User: What surface does this 90-residue minibinder cover on its target, a bacterial amidohydrolase-related domain-containing protein?

Target: MTIVDTHCHIGLHKYEPVESLTYHMDQSGVDKAVFIQYGGNNENLYMIDSAAEQPGRFQAAMIVAPDEDGARIRYWAELGIVGIRLPAASRATGSDPLAHWRAAADIGLVVSAPSRPSALLSDEFTEVLDTFPDLQIVIEHLAGVGSDAAAPYDEYRSALQLAERPNLTIKLPGFGEICKLPLPFDPIPPLADMALEAFGPDRMMWGSDYPPVSGREGYRNSLSVPLAYFSELNDDERAAIFGGTALKVWKFD

Starting binder: SSEVRRVLENLLEAVEASRRIDDDEYLDRAINAVKEALEGLEEDDAEEALKKVVIYLEWFIAMYDDPPFPGMSKEDIEEAAEKIKEYLAQ

Predicted structure:
Amino acid sequence: MTIVDTHCHIGLHKYEPVESLTYHMDQSGVDKAVFIQYGGNNENLYMIDSAAEQPGRFQAAMIVAPDEDGARIRYWAELGIVGIRLPAASRATGSDPLAHWRAAADIGLVVSAPSRPSALLSDEFTEVLDTFPDLQIVIEHLAGVGSDAAAPYDEYRSALQLAERPNLTIKLPGFGEICKLPLPFDPIPPLADMALEAFGPDRMMWGSDYPPVSGREGYRNSLSVPLAYFSELNDDERAAIFGGTALKVWKFD
Amino acid sequence: SSEVRRVLENLLEAVEASRRIDDDEYLDRAINAVKEALEGLEEDDAEEALKKVVIYLEWFIAMYDDPPFPGMSKEDIEEAAEKIKEYLAQ
């Protein structure tokens, strides 16, 4: 199966250069990755150039500030950026509060949405979903629900009902984001199982959150622990979660 | 109100301190938004500027691993945004 890491960062003055990421990918058998731009950086040439040096291996997603308009988004898309990071309740400060969402829909960008369940359940996100029903939106990291959440997970469960919208997918993080540190993880809360039940394997995709994952369970364990956790799924289901969904959504092929 | 003004003044101090040590143009935009809101409070015309500040605070919380606000945690920034929202709801 092709393994894709859908959430990692590279940088020259924050985080690590692409060579550090590819070292970890090669050691863990990860074939492809999506670069997500980090906060504080509005320059995307390093991600674009890094992807161009290894054709077919990487895609990249940018960020924008609230006061940016669609022209800057289109500029970067023409240079090879395929996604944009937008919180679910995000609004632009200009005359079109939906300007960033509209640009993504018009261009056909993938939106990676860092959001808590409360933002996913907001009127603001409902407006986005109603206005742009064909826009590909990826909910990050199980909606940011982690080790401090407790059963019965009411808000998370309510947010997972958004799986009724066919244009939504969800990122599965390394389990250090949902479990108390360090390894071994005990208990593992049922958050990933709940997402799997709601979205299905064809609408879930794994991501490491490298380099921050290095301070948790490390790159290798960010993959191997979820793989082992889902060992009872059939081969096609696991291949979807750890690669196939990402190949389709992020347009690697 | 005097409470919202204090929130904005504390935010401005934190963002400006971060800007002195970090060449992050997003901090310049945040600084401008907070200054516009402070000016708006003086002129009794703050509603739109305060909405912009909330937009920026929520953006920094979502987009940064460690928001660049020295002396402020994510919880502190969330609390600041909530106080501004409470003022706007009045």

Model: It covers a patch made mostly of loops, mixing glycines and prolines with aliphatic, polar and charged side chains. None of these binders has been made or tested, so all structures and outcomes are computed predictions.

User: Binder Tyr64, in the loop after helix 3, rests on target Gly39 and hydrogen-bonds to the Gly40 backbone. What does Tyr64Leu do to binding?

Model: It leaves predicted binding about unchanged, so the starting design remains the parent, the best design so far. Leucine makes no lasting contact, and small shifts elsewhere do not explain why that is tolerated.

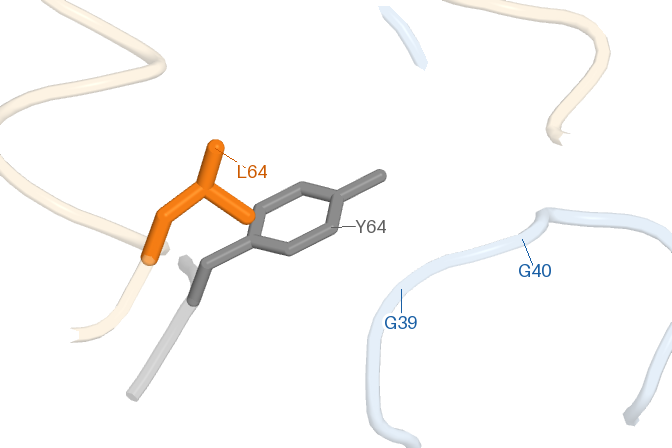
Tyr64Leu beside target Gly39 and Gly40, with the old side chain gray, the new one orange and target residues blue. These views use one predicted model apiece and draw its polar contacts as dashes; the text counts only contacts that most of the models share.

User: Binder Glu39, on helix 2, has no stable contact with the target. Is the Glu39Arg variant predicted to strengthen or weaken binding?

Model: Neither; predicted binding stays about the same. Arginine finds no partner either, which probably explains why reversing the charge matters little.

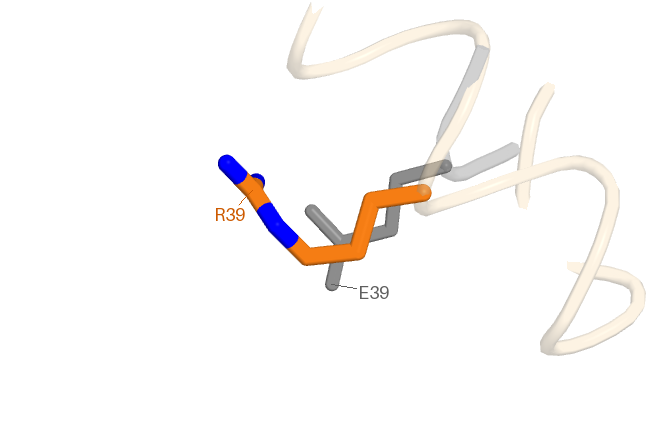
Glu39Arg, with no target residue near enough to draw.

User: On helix 3, binder Tyr56 lies against target Pro66 and hydrogen-bonds to Asp67. How should Tyr56His affect complex formation?

Model: It is predicted to leave complex formation essentially unaffected. Histidine still meets Pro66 but lacks the bond to Asp67, suggesting that this bond contributes little.

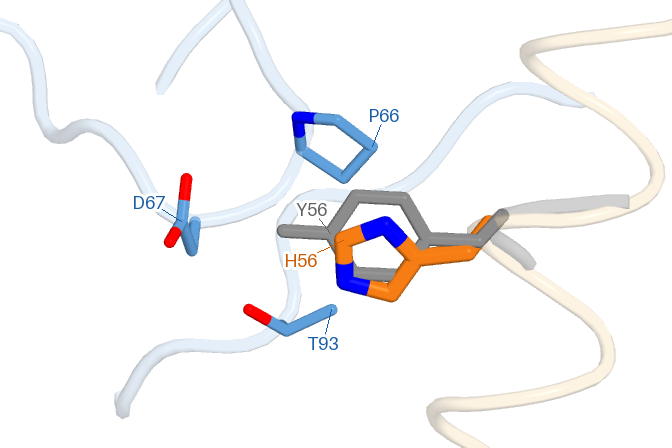
Tyr56His with target Pro66, Asp67 and Thr93.

User: Does Tyr64Gln, replacing the ring beside target Gly39 and Gly40, strengthen the binder's hold?

Model: No, modelled binding gets weaker. Glutamine settles against neither glycine, and binder Trp59 loses both its hydrogen bond to the target's Val64 backbone and its contact with Ala65. The disturbance seems to spread beyond the loop.

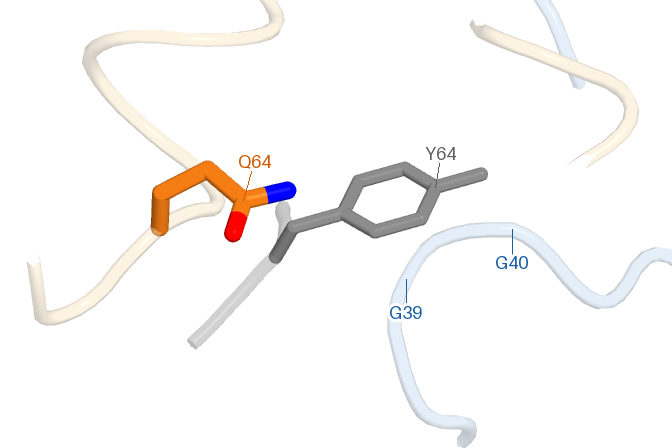
Tyr64Gln next to target Gly39 and Gly40.

User: Explain what Tyr56Met does, in place of the tyrosine touching target Pro66 and Asp67.

Model: It enhances predicted binding, and this variant becomes the parent. Methionine keeps the Pro66 contact without bonding to Asp67. Elsewhere, binder Tyr26 reaches target Asn41, and binder Met63 forms a backbone hydrogen bond with target Gly39. A flexible, nonpolar chain may fit the proline better than tyrosine or histidine does.

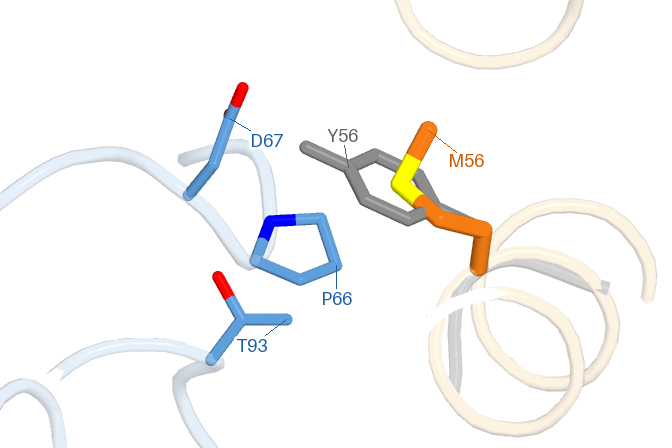
Tyr56Met near target Pro66, Asp67 and Thr93.

User: Binder Lys52, on helix 3, leans on target Thr93. Should Lys52Asp strengthen or weaken binding?

Model: Neither; computed binding is close to the parent's. Aspartate also touches Thr93, so this neutral partner appears indifferent to the sign of the charge.

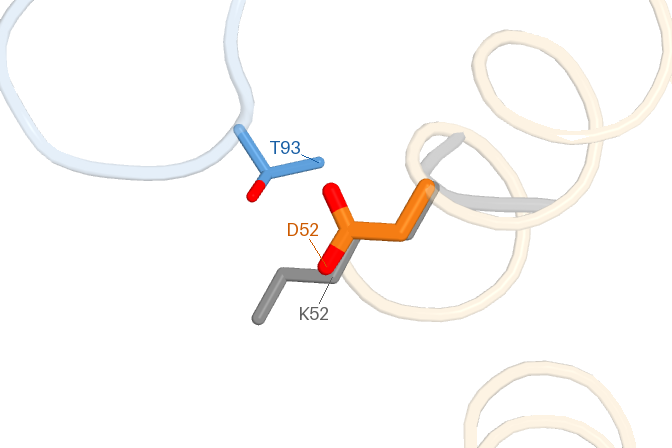
Lys52Asp beside target Thr93.

User: In this parent, binder Tyr64 covers target Gly39 and Gly40 and bonds to the latter's backbone. Predict the effect of Tyr64Thr on complex formation.

Model: Complex formation is predicted to be strongly disfavoured. Threonine loses those contacts, and the ones gained with Tyr56Met disappear too. Binder Asp65 also ends up near the like-charged target Asp209. A short, beta-branched residue may seat the loop poorly.

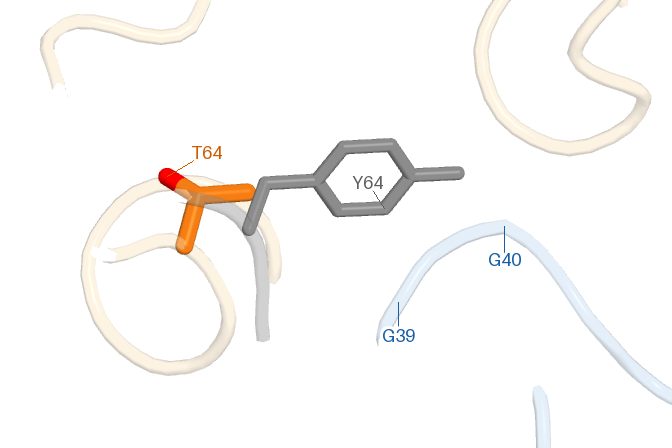
Tyr64Thr with target Gly39 and Gly40.

User: Binder Met63 ends helix 3, nestling against target Ile63, Arg85 and Pro87 while bonding to the Gly39 backbone. Does Met63Leu strengthen the hold?

Model: Yes, predicted binding strengthens, and the mutation joins Tyr56Met in the parent. Leucine packs against the same residues, although this model lacks the Gly39 bond. Being less flexible than methionine, it may give up less freedom on binding.

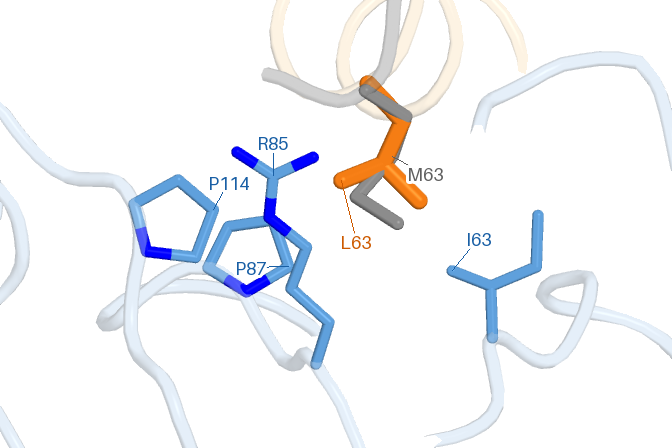
Met63Leu among target Ile63, Arg85, Pro87 and Pro114.

User: The binder's loop residue Asp65 forms a salt bridge with target Lys14. What does Asp65Trp do to binding?

Model: It is expected to impair binding. Tryptophan only grazes target Tyr15 and Arg216, which is probably a poor exchange for the charge pair.

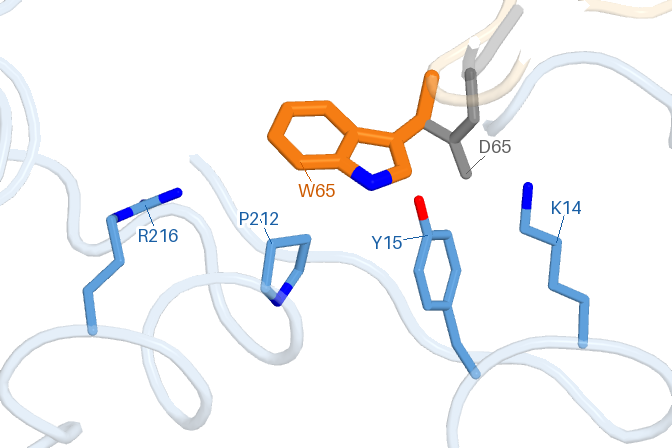
Asp65Trp with target Lys14, Tyr15, Pro212 and Arg216.

User: Binder Ala30, on helix 2, makes no persistent target contact. Is the Ala30Ile variant predicted to bind more strongly or more weakly?

Model: Neither; the prediction is about level with the parent. Isoleucine does not engage the target either. Binder Met56 picks up target Asp67 while binder Tyr26 leaves target Gly40 and Asn41, changes that may offset each other.

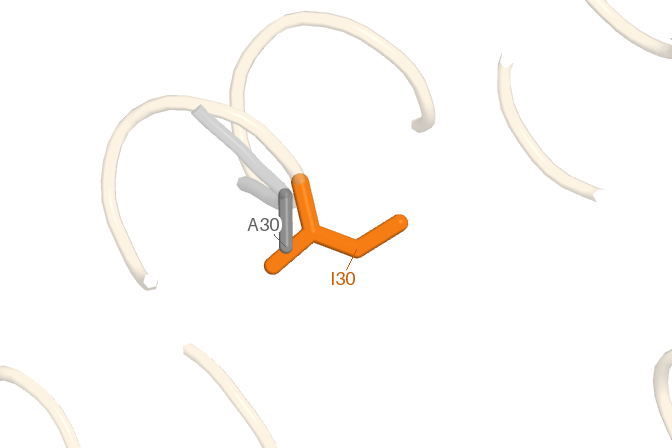
Ala30Ile, with no target residue within drawing range.

User: Binder Asp24, in the loop before helix 2, sits against target Gly40. What is the outlook for complex formation with Asp24Asn?

Model: It is predicted to be much less favourable. Asparagine gains a hydrogen bond to the Gly40 backbone, but binder Tyr26 comes away from target Gly40, Asn41 and Ile63. Aspartate's charge may help organize the start of the helix, though the contacts alone do not establish the cause.

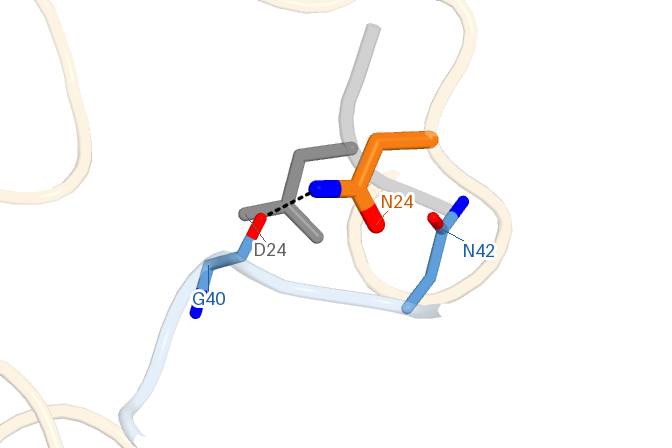
Asp24Asn near target Gly40 and Asn42.

User: Binder Trp59, on helix 3, spans target Val64, Ala65 and Pro66 and hydrogen-bonds to the Val64 backbone. Does Trp59Thr tighten the binder's grip?

Model: No, predicted binding is far weaker. The variant cannot be placed reliably on the target, so its contacts are unknown. Threonine is probably too small to replace the broad indole ring and its hydrogen bond.

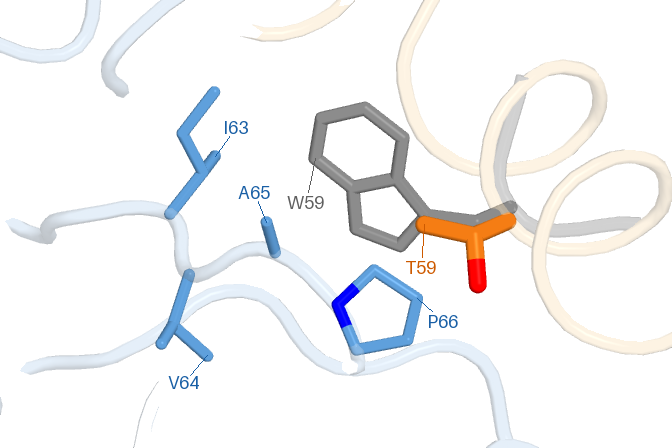
Trp59Thr laid onto the parent's pose, with target Ile63, Val64, Ala65 and Pro66.

User: Binder Tyr26, on helix 2, touches target Gly40, Asn41, Asn42, Ile63 and Ala65. Explain what Tyr26Asn does to binding.

Model: It enhances computed binding and is carried into the parent. Asparagine trades all that packing for a hydrogen bond to Asn42. A small polar group may suit this asparagine-rich loop better than a bulky ring, despite covering less of it.

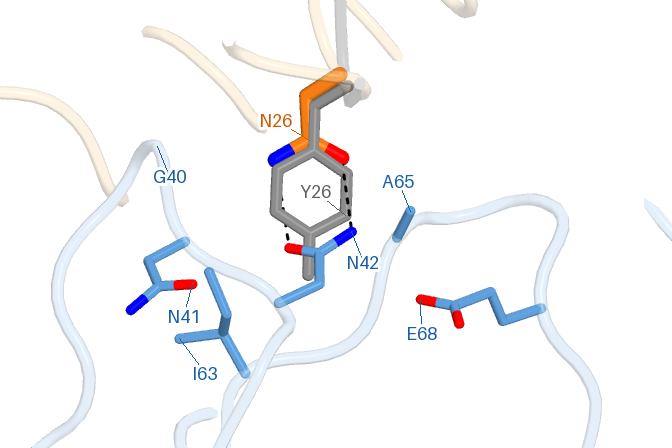
Tyr26Asn with target Gly40, Asn41, Asn42, Ile63, Ala65 and Glu68.

User: Binder Tyr64 still lies over target Gly39 and Gly40 with its hydrogen bond intact. Would Tyr64Ala strengthen or weaken binding?

Model: It is predicted to weaken it greatly. Alanine holds neither glycine, and the hydrogen bonds from binder Glu25 to target Asn42 and from binder Trp59 to target Val64 also go. Since leucine is tolerated and glutamine and threonine are not, nonpolar bulk may be what matters here, although these variants come from different parents.

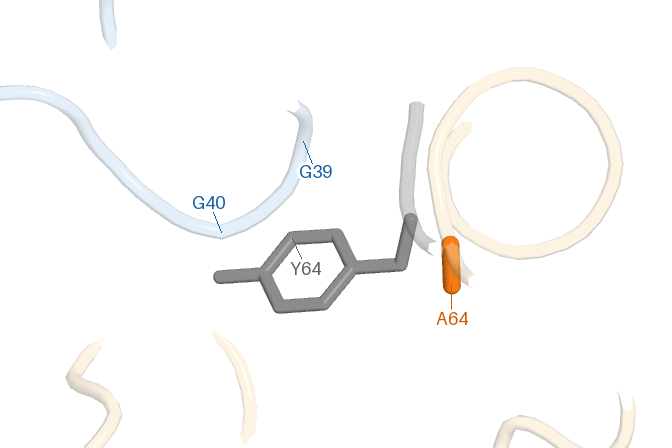
Tyr64Ala beside target Gly39 and Gly40.

User: Which design comes out best overall?

Model: The Tyr26Asn/Tyr56Met/Met63Leu variant, which has a confidently modelled interface and far better predicted binding than the start.

Its sequence: SSEVRRVLENLLEAVEASRRIDDDENLDRAINAVKEALEGLEEDDAEEALKKVVIMLEWFIALYDDPPFPGMSKEDIEEAAEKIKEYLAQ

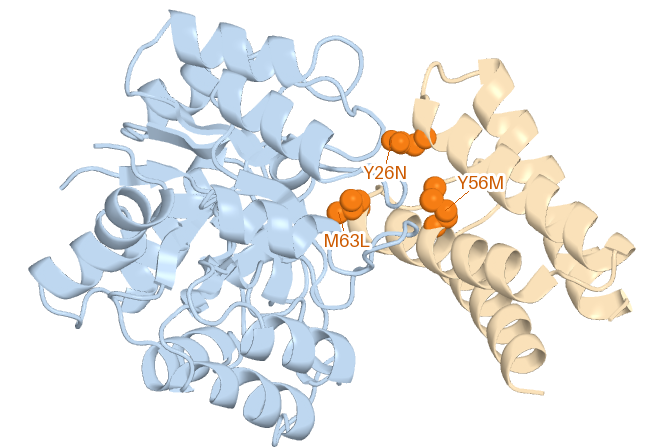
The whole final complex, with the target pale blue, the binder pale orange and the Tyr26Asn/Tyr56Met/Met63Leu side chains as orange spheres.

User: What does this target want from a binder?

Model: The predictions favour a nonpolar face on helix 3. Binder Trp59 lies along the target loop from Ile63 to Pro66 and bonds to its backbone, flanked by methionine at 56 against target Pro66 and leucine at 63 against target Ile63, Arg85 and Pro87. Binder position 64 appears to need a large hydrophobic side chain, with tyrosine covering target Gly39 and Gly40.

Around that core, they favour polar binder residues: aspartate at 24, asparagine at 26 bonding to target Asn42, and aspartate at 65 pairing with target Lys14. Binder Arg29 also forms salt bridges with target Asp67 and Glu68, though no variant tests their value. The substitutions at binder positions 30, 39 and 52 make little predicted difference. The changes to avoid are threonine at 59, small or polar replacements at 64, asparagine at 24 and tryptophan at 65.